User: The target is putative replication factor C subunit 4 from Toxoplasma gondii: MRIWISLSLQVCDNPPPEAVRSMLMECLAGKWREAHDIAAELLRRGYTPMDVVLTTRSVLSRFENECKEHILLEYLKYVGLAHMTMSAGLSTPLQLDKMLANLCRVSLVLPA

The starting binder is this nanobody, numbered sequentially: EVQLVESGGGLVQAGGSLRLSCVASGITISDDFMAWYRQPPGNERDWVATIVLDNPDYADSVKGRFTVSRDNAKNTLYLQMNSLEPEDTATYYCWDNQSDIWGQGTLVTVSS

Computed backbone of the complex, before any changes:
């Protein structure tokens, strides 16, 4: 199947919440490459960086039992900043990389 | 003033090695999430390697050949590139996530 055809067929759906959950679990473990690879695969399937951010916000709203509150608050901050930047017209894969970098750094430098 | 300045690029034959430097001024980079990206001619900027604290990560295409490191005393990020291939030809950029700044890039050309 050609990449063009696959991208066209996938435009209507939000990213799978389980894939976004897996991406966030890799961030919690401080695993940048694993999180980046999941995000890159979602983009390859035709989701936009904004689609990924919006689903990330949705998944995080149910994340209170998955991590300590202080980590969750930092995650919500950085996902919110990424959403604001993308809403201003900078919806690029680099902005998603920036978001994931902040999430991974939070989990590596703050006590669990 | 905050700046990142890359150097060490050049022309090298396939199989050769280069070491890129990224000198930071105006900030201390010791625990920042930093990365190397590259932009091949006519293509988008691609992730190459990241480092935060002492945790490096690498894109699959460079793993085992490239090494990212940081010298805190010199406030410098390095990329040691070994076993270079023509596909590694690109402008290489240094990025500091905490300050959200990029260097101007250093060109690496790998001839067959």
């Amino acid at each position: 199947m050609r990449i063009w055809i696959s991208l066209s067929l996938q435009v209507c759906d939000n990213p799978p919440p389980e894939a976004v959950r897996s991406m966030l679990m890799e961030c919690l473990a401080g695993k940048w490459r694993e999180a980046h690879d999941i995000a890159a695969e979602l983009l390859r399937r035709g989701y936009t960086p904004m689609d990924v951010v919006l689903t990330t916000r949705s998944v995080l709203s149910r994340f209170e039992n998955e991590c300590k509150e202080h980590i969750l608050l930092e995650y919500l901050k950085y996902v919110g900043l990424a959403h604001m930047t993308m809403s201003a017209g900078l919806s690029t894969p680099l902005q998603l990389d920036k978001m994931l970098a902040n999430l991974c750094r939070v989990s590596l430098v703050l006590p669990a | 003033e905050v700046q990142l300045v890359e150097s060490g690029g050049g022309l090298v034959q396939a199989g050769g090695s280069l070491r890129l430097s990224c000198v930071a001024s105006g900030i201390t980079i010791s625990d920042d999430f930093m990365a190397w990206y590259r932009q091949p001619p006519g293509n988008e900027r691609d992730w190459v390697a990241t480092i935060v604290l002492d945790n490096p990560d690498y894109a699959d295409s460079v793993k085992g050949r490239f090494t990212v490191s940081r010298d805190n005393a010199k406030n410098t990020l390095y990329l040691q590139m070994n076993s270079l291939e023509p596909e590694d030809t690109a402008t290489y950029y240094c990025w500091d996530n905490q300050s959200d700044i990029w260097g101007q890039g250093t060109l690496v050309t790998v001839s067959s």

Where do they meet?

Reply: On a mostly helical surface comprising target W32, R33, H36 and the stretch from L94 to V109. The binder uses all three CDRs plus framework residues, including Y37, W47 and W102. Every structure and binding change here is a computational prediction, not a measurement. Each variant is compared with its parent, the best design so far.

User: Binder D57 lies against target R33, Y58 grazes it, and D100 touches target K98. Is D57->F/Y58->W/D100->Q predicted to strengthen or weaken binding?

Reply: Predicted to weaken it greatly, with no reliable pose. Removing acids beside basic target residues may hurt, but no single substitution can be blamed.

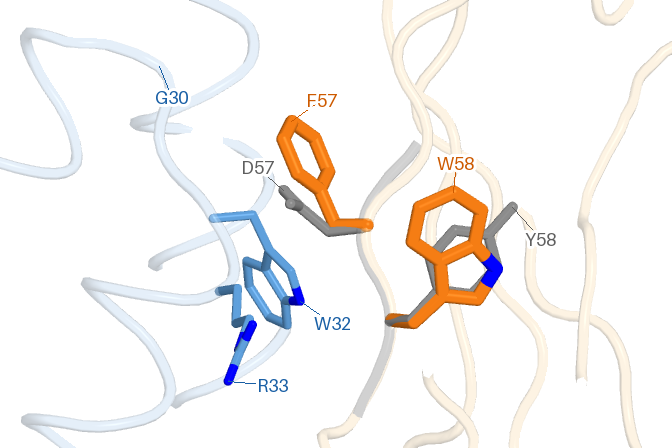
D57->F/Y58->W overlaid on the parent's pose near target G30, W32 and R33, with old side chains gray, new ones orange and target residues blue. Each close-up shows one of several predicted models, with close polar atoms joined by dashes; the text counts only contacts that most of the models share.

User: Binder D32 skims target R105 and Y58 skims R33, while N97 contacts target A101 and hydrogen-bonds with K98 and N102. Briefly: D32->N/Y58->N/N97->L and binding?

Reply: Predicted binding improves greatly, and this becomes the parent. L97 packs against target A101, N102 and R105, while N32 and N58 make little contact. Elsewhere, binder R45 reaches target L94, T50 hydrogen-bonds to W32, and D57 forms a salt bridge with R33. Better nonpolar packing may help, though the three substitutions share the credit.

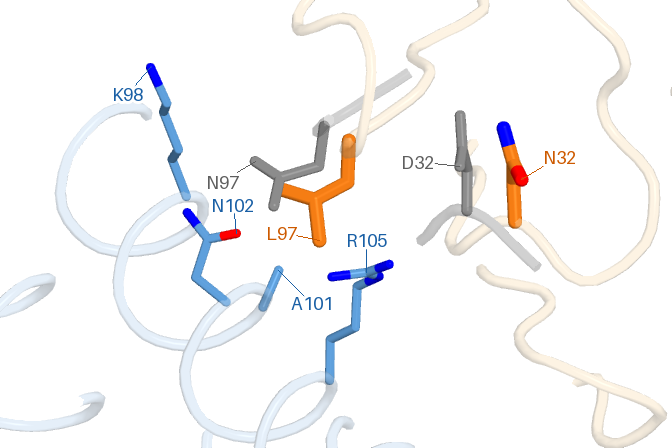
N97->L and D32->N beside target K98, A101, N102 and R105.

User: Binder L97 covers target A101, N102 and R105, Q98 touches R105, and D100 forms a salt bridge with K98. Say what L97->R/Q98->L/D100->E does to the interaction.

Reply: It is predicted to loosen it severely, leaving no dependable pose. Arginine near target K98 and R105 could be repelled, although the other substitutions may also matter.

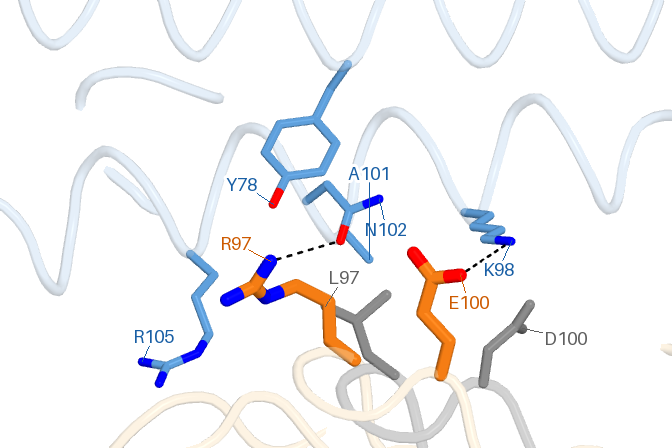
L97->R and D100->E near target K98, A101, N102 and R105.

User: Binder W95 rests on target K98 and A101, Q98 on R105, and D100 pairs with K98. Would W95->Q/Q98->Y/D100->E make the binder better?

Reply: Probably not; the prediction is far worse. Binder Y98 spreads over target A101, N102 and R105, but binder Q95 hardly reaches target K98, and E100 has no salt bridge. The added packing apparently cannot offset the losses.

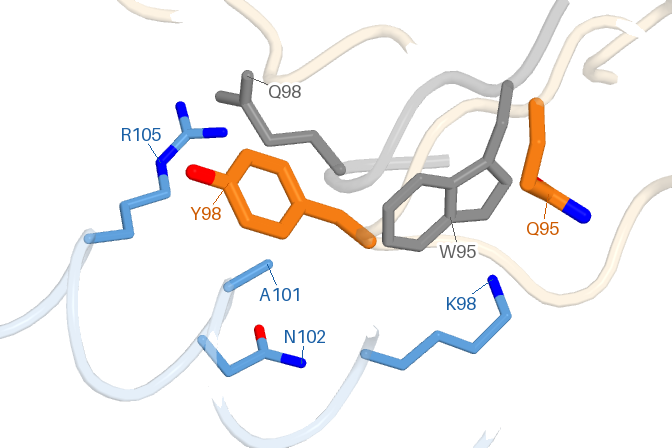
Q98->Y and W95->Q against target K98, A101, N102 and R105.

User: Binder D57 pairs with target R33 but also sits near the like-charged E34. Does D57->E bind more tightly than the parent?

Reply: No, predicted binding is essentially unchanged, so the parent stays. E57 still touches target R33 and remains near E34, but the salt bridge is gone, suggesting that it contributes little.

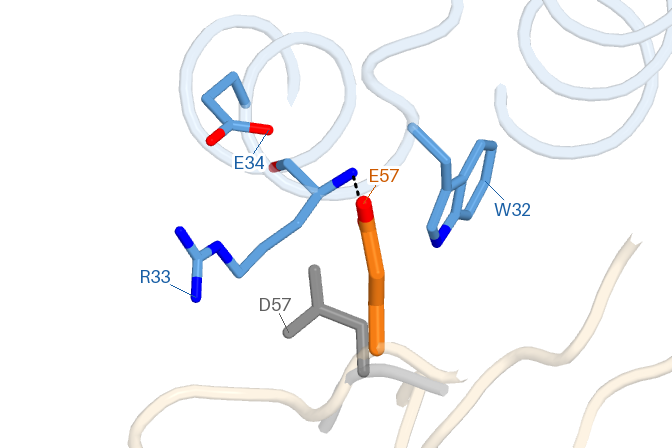
D57->E beside target W32, R33 and E34.

User: Binder F33 sits against target W32 and A101. Is F33->Q expected to strengthen or weaken binding?

Reply: Expected to weaken it sharply. The glutamine touches target A101 and R105 and hydrogen-bonds to N102, but leaves W32, which also loses its hydrogen bond from binder T50. A polar contact seems a poor replacement for an aromatic ring here.

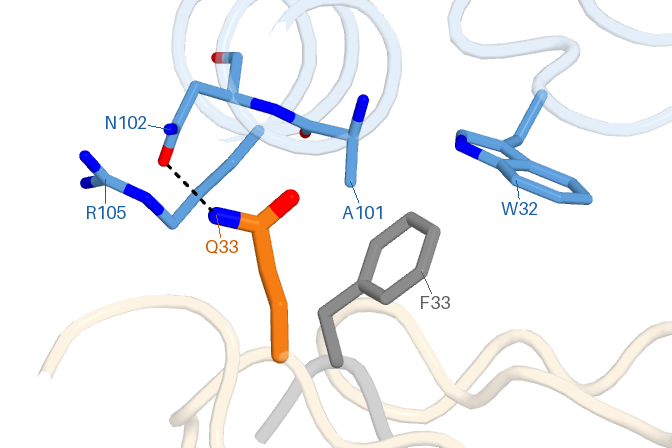
F33->Q among target W32, A101, N102 and R105.

User: Binder L97 contacts target A101, N102 and R105. Briefly: L97->N and binding?

Reply: It impairs predicted binding. The restored asparagine keeps only target A101, and the binder's R45 contact and T50 hydrogen bond disappear. This reversal isolates leucine as a contributor to the earlier gain, probably because a nonpolar side chain sits better against this helix.

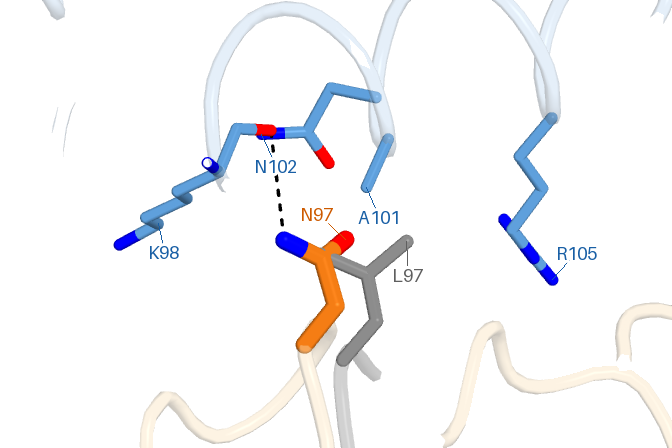
L97->N facing target K98, A101, N102 and R105.

User: Back to binder F33, on target W32 and A101. Say what F33->L does to the interaction.

Reply: It loosens the modelled interaction, though less than glutamine does. Leucine contacts target A101 and R105 but misses W32. Being nonpolar seems to help, yet apparently cannot replace the reach and flat face of a ring.

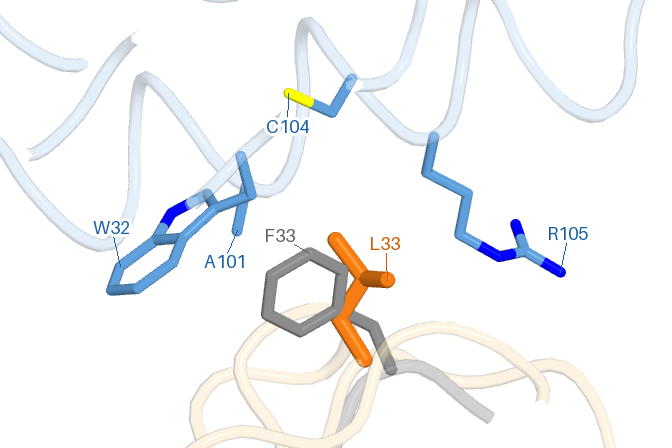
F33->L near target W32, A101, C104 and R105.

User: Binder D100 has its salt bridge to target K98. Would D100->E alone make the binder better?

Reply: Probably not; it looks far worse in the prediction. E100 keeps both the packing and the salt bridge with target K98, so the contacts do not explain the drop. Preserving charge is no guarantee of preserving predicted binding.

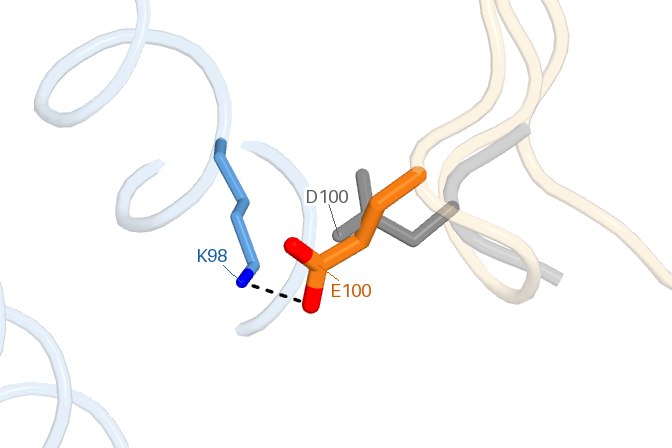
D100->E next to target K98.

User: Binder D57 pairs with target R33, N58 brushes it, and L97 covers A101, N102 and R105. Does D57->S/N58->V/L97->V bind more tightly than the parent?

Reply: No, computed binding is about level, and the parent stays. S57 and V58 scarcely touch the target, V97 keeps only target A101, and binder L53 gains target L108. Valine makes the same contact as the less favorable asparagine, hinting that nonpolar character matters more than reach, although the accompanying substitutions could compensate.

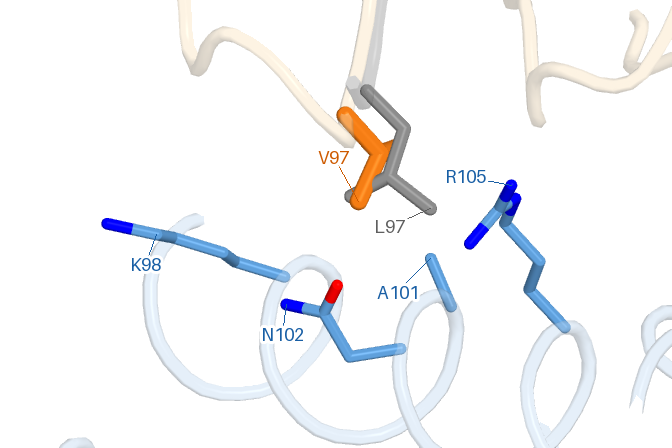
L97->V facing target K98, A101, N102 and R105.

User: Again binder F33, which touches target W32 and A101. Is F33->R predicted to strengthen or weaken binding?

Reply: Predicted to weaken it drastically, and no credible pose emerges. The likely cost is replacing a ring with a positive charge on a nonpolar patch beside target R105.

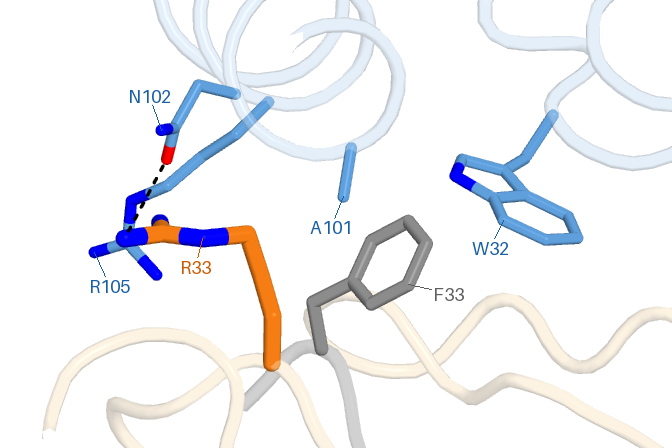
F33->R near target W32, A101, N102 and R105.

User: Binder D57 pairs with target R33, W95 lies on K98 and A101, and D100 pairs with K98. Briefly: D57->S/W95->Y/D100->E and binding?

Reply: Predicted binding is impaired, and the pose shifts. S57 touches target R33, Y95 moves to L94, and E100 keeps its salt bridge while hydrogen-bonding to target Q95. Binder F33 leaves target W32. The loss is milder than with D100->E alone, so these effects evidently do not simply add.

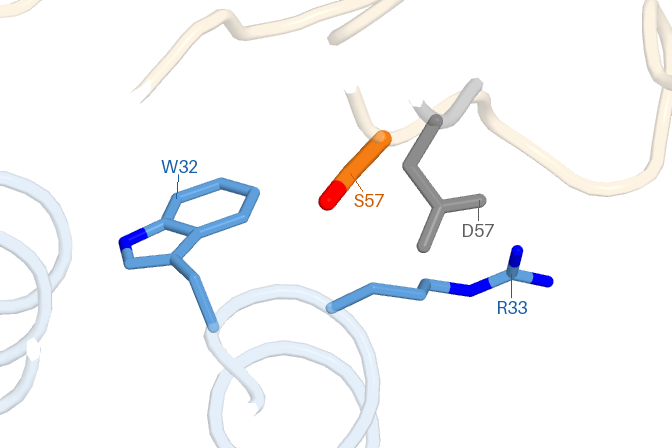
D57->S beside target W32 and R33.

User: Take binder W95 alone, resting on target K98 and A101. Say what W95->F does to the interaction.

Reply: It loosens the predicted interaction greatly. Like tyrosine, phenylalanine contacts target L94 instead, and binder F33 again loses target W32. Tryptophan's larger double ring may keep the neighboring contacts in register.

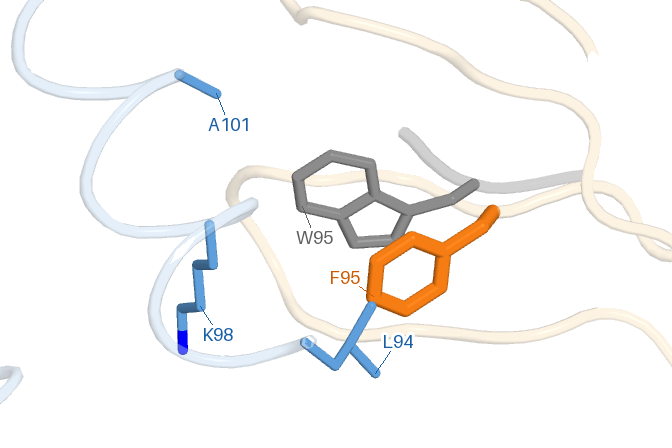
W95->F near target L94, K98 and A101.

User: Binder D100 packs and pairs with target K98. Would D100->M make the binder better?

Reply: Probably not; the modelled binding is much weaker. Methionine touches target K98 but cannot form a salt bridge, and binder F33 and T50 lose their links to target W32. Since glutamate also fares badly, aspartate's short length may matter as well as its charge.

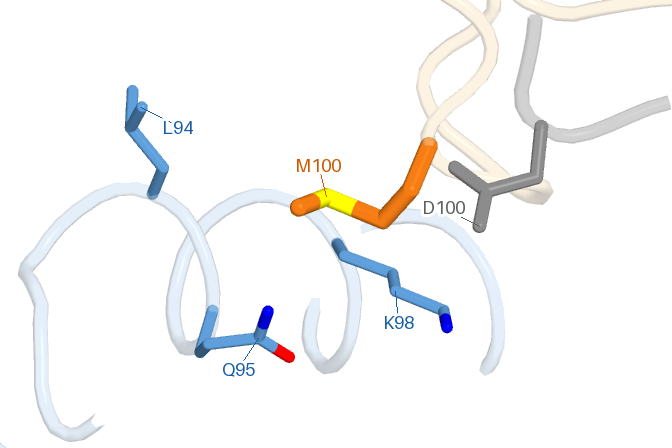
D100->M near target L94, Q95 and K98.

User: Binder F33 contacts target W32 and A101, while N55 and S99 have no lasting target contact. Does F33->Y/N55->R/S99->N bind more tightly than the parent?

Reply: Yes, it is predicted to bind more tightly and becomes the parent. Y33 keeps target W32 and A101 and adds C104, R105 and L108. R55 hydrogen-bonds to the backbone of target G30, while N99 still makes no steady contact. Binder D31 and N58 gain backbone hydrogen bonds with target R105 and R33, respectively, though the T50 hydrogen bond and D57 salt bridge go. Broader aromatic packing is a plausible reason, but tyrosine's share is not isolated.

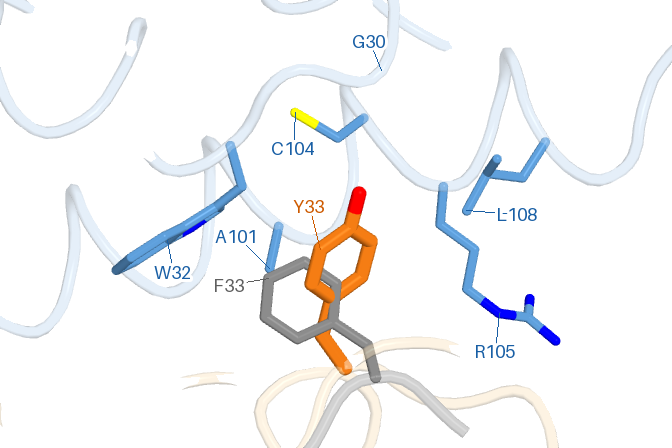
F33->Y with target G30, W32, A101, C104, R105 and L108.

User: In this parent, binder V52 touches target L108. Is V52->Y predicted to strengthen or weaken binding?

Reply: Predicted to strengthen it, so Y52 is carried forward. The ring contacts both target R105 and L108, and binder D31 gains a salt bridge with R105. Tyrosine probably suits this spot because its broad face can cover both a leucine and the long arginine side chain.

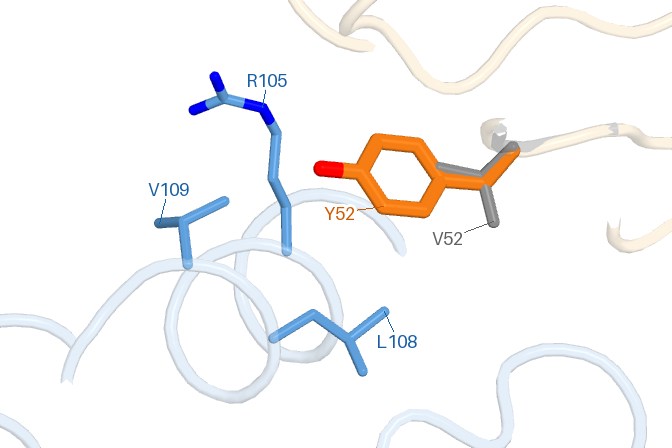
V52->Y beside target R105, L108 and V109.

User: Binder Y52 now lies on target R105 and L108. Briefly: Y52->D and binding?

Reply: It severely impairs predicted binding. Aspartate leaves both residues and only brushes target G30, K31 and W32. Binder D31 loses its salt bridge, and Q98 its hydrogen bond to target N102. Despite the nearby arginine, this position seems to need packing surface more than negative charge.

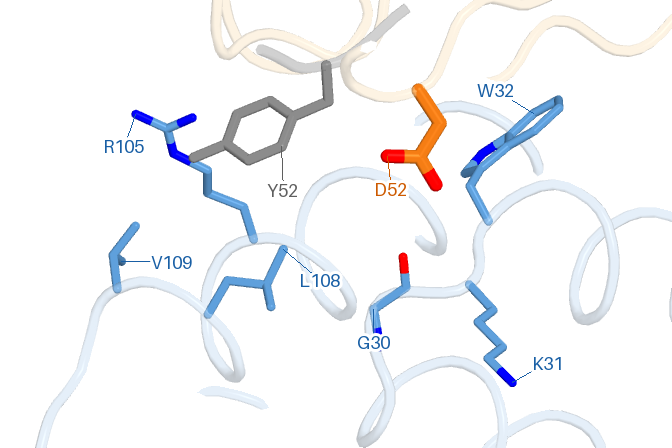
Y52->D near target G30, W32, R105 and L108.

User: Which design is best overall?

Reply: The one carrying D32->N/F33->Y/V52->Y/N55->R/Y58->N/N97->L/S99->N. It has a confidently modelled interface and far better predicted binding than the start: EVQLVESGGGLVQAGGSLRLSCVASGITISDNYMAWYRQPPGNERDWVATIYLDRPDNADSVKGRFTVSRDNAKNTLYLQMNSLEPEDTATYYCWDLQNDIWGQGTLVTVSS

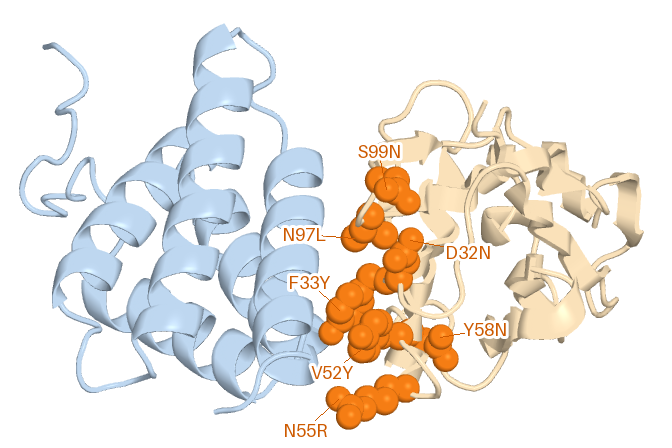
The final complex, with the target pale blue, the binder pale orange and side chains that differ from the start as orange spheres.

User: What does this target want from a binder?

Reply: The predictions favor aromatic and nonpolar packing, flanked by acids that meet the target's basic residues. Binder position 33 wants phenylalanine or tyrosine spanning target W32 and A101. Position 52 favors tyrosine over target R105 and L108, and position 95 tryptophan against target K98. At 97, leucine suits target A101, and valine is tolerated in one combination. Position 100 specifically favors aspartate, paired with target K98.

Around these, binder D31 pairs with target R105 and D60 with target R33. Framework Y37 and W102 cover target L94, and W47 covers target W32, R33 and H36, though none of these is varied. Binder positions 57 and 58 look more forgiving.

The predictions argue against losing the ring at binder 33, shrinking W95, putting aspartate at 52 or asparagine at 97, and replacing D100, even with glutamate.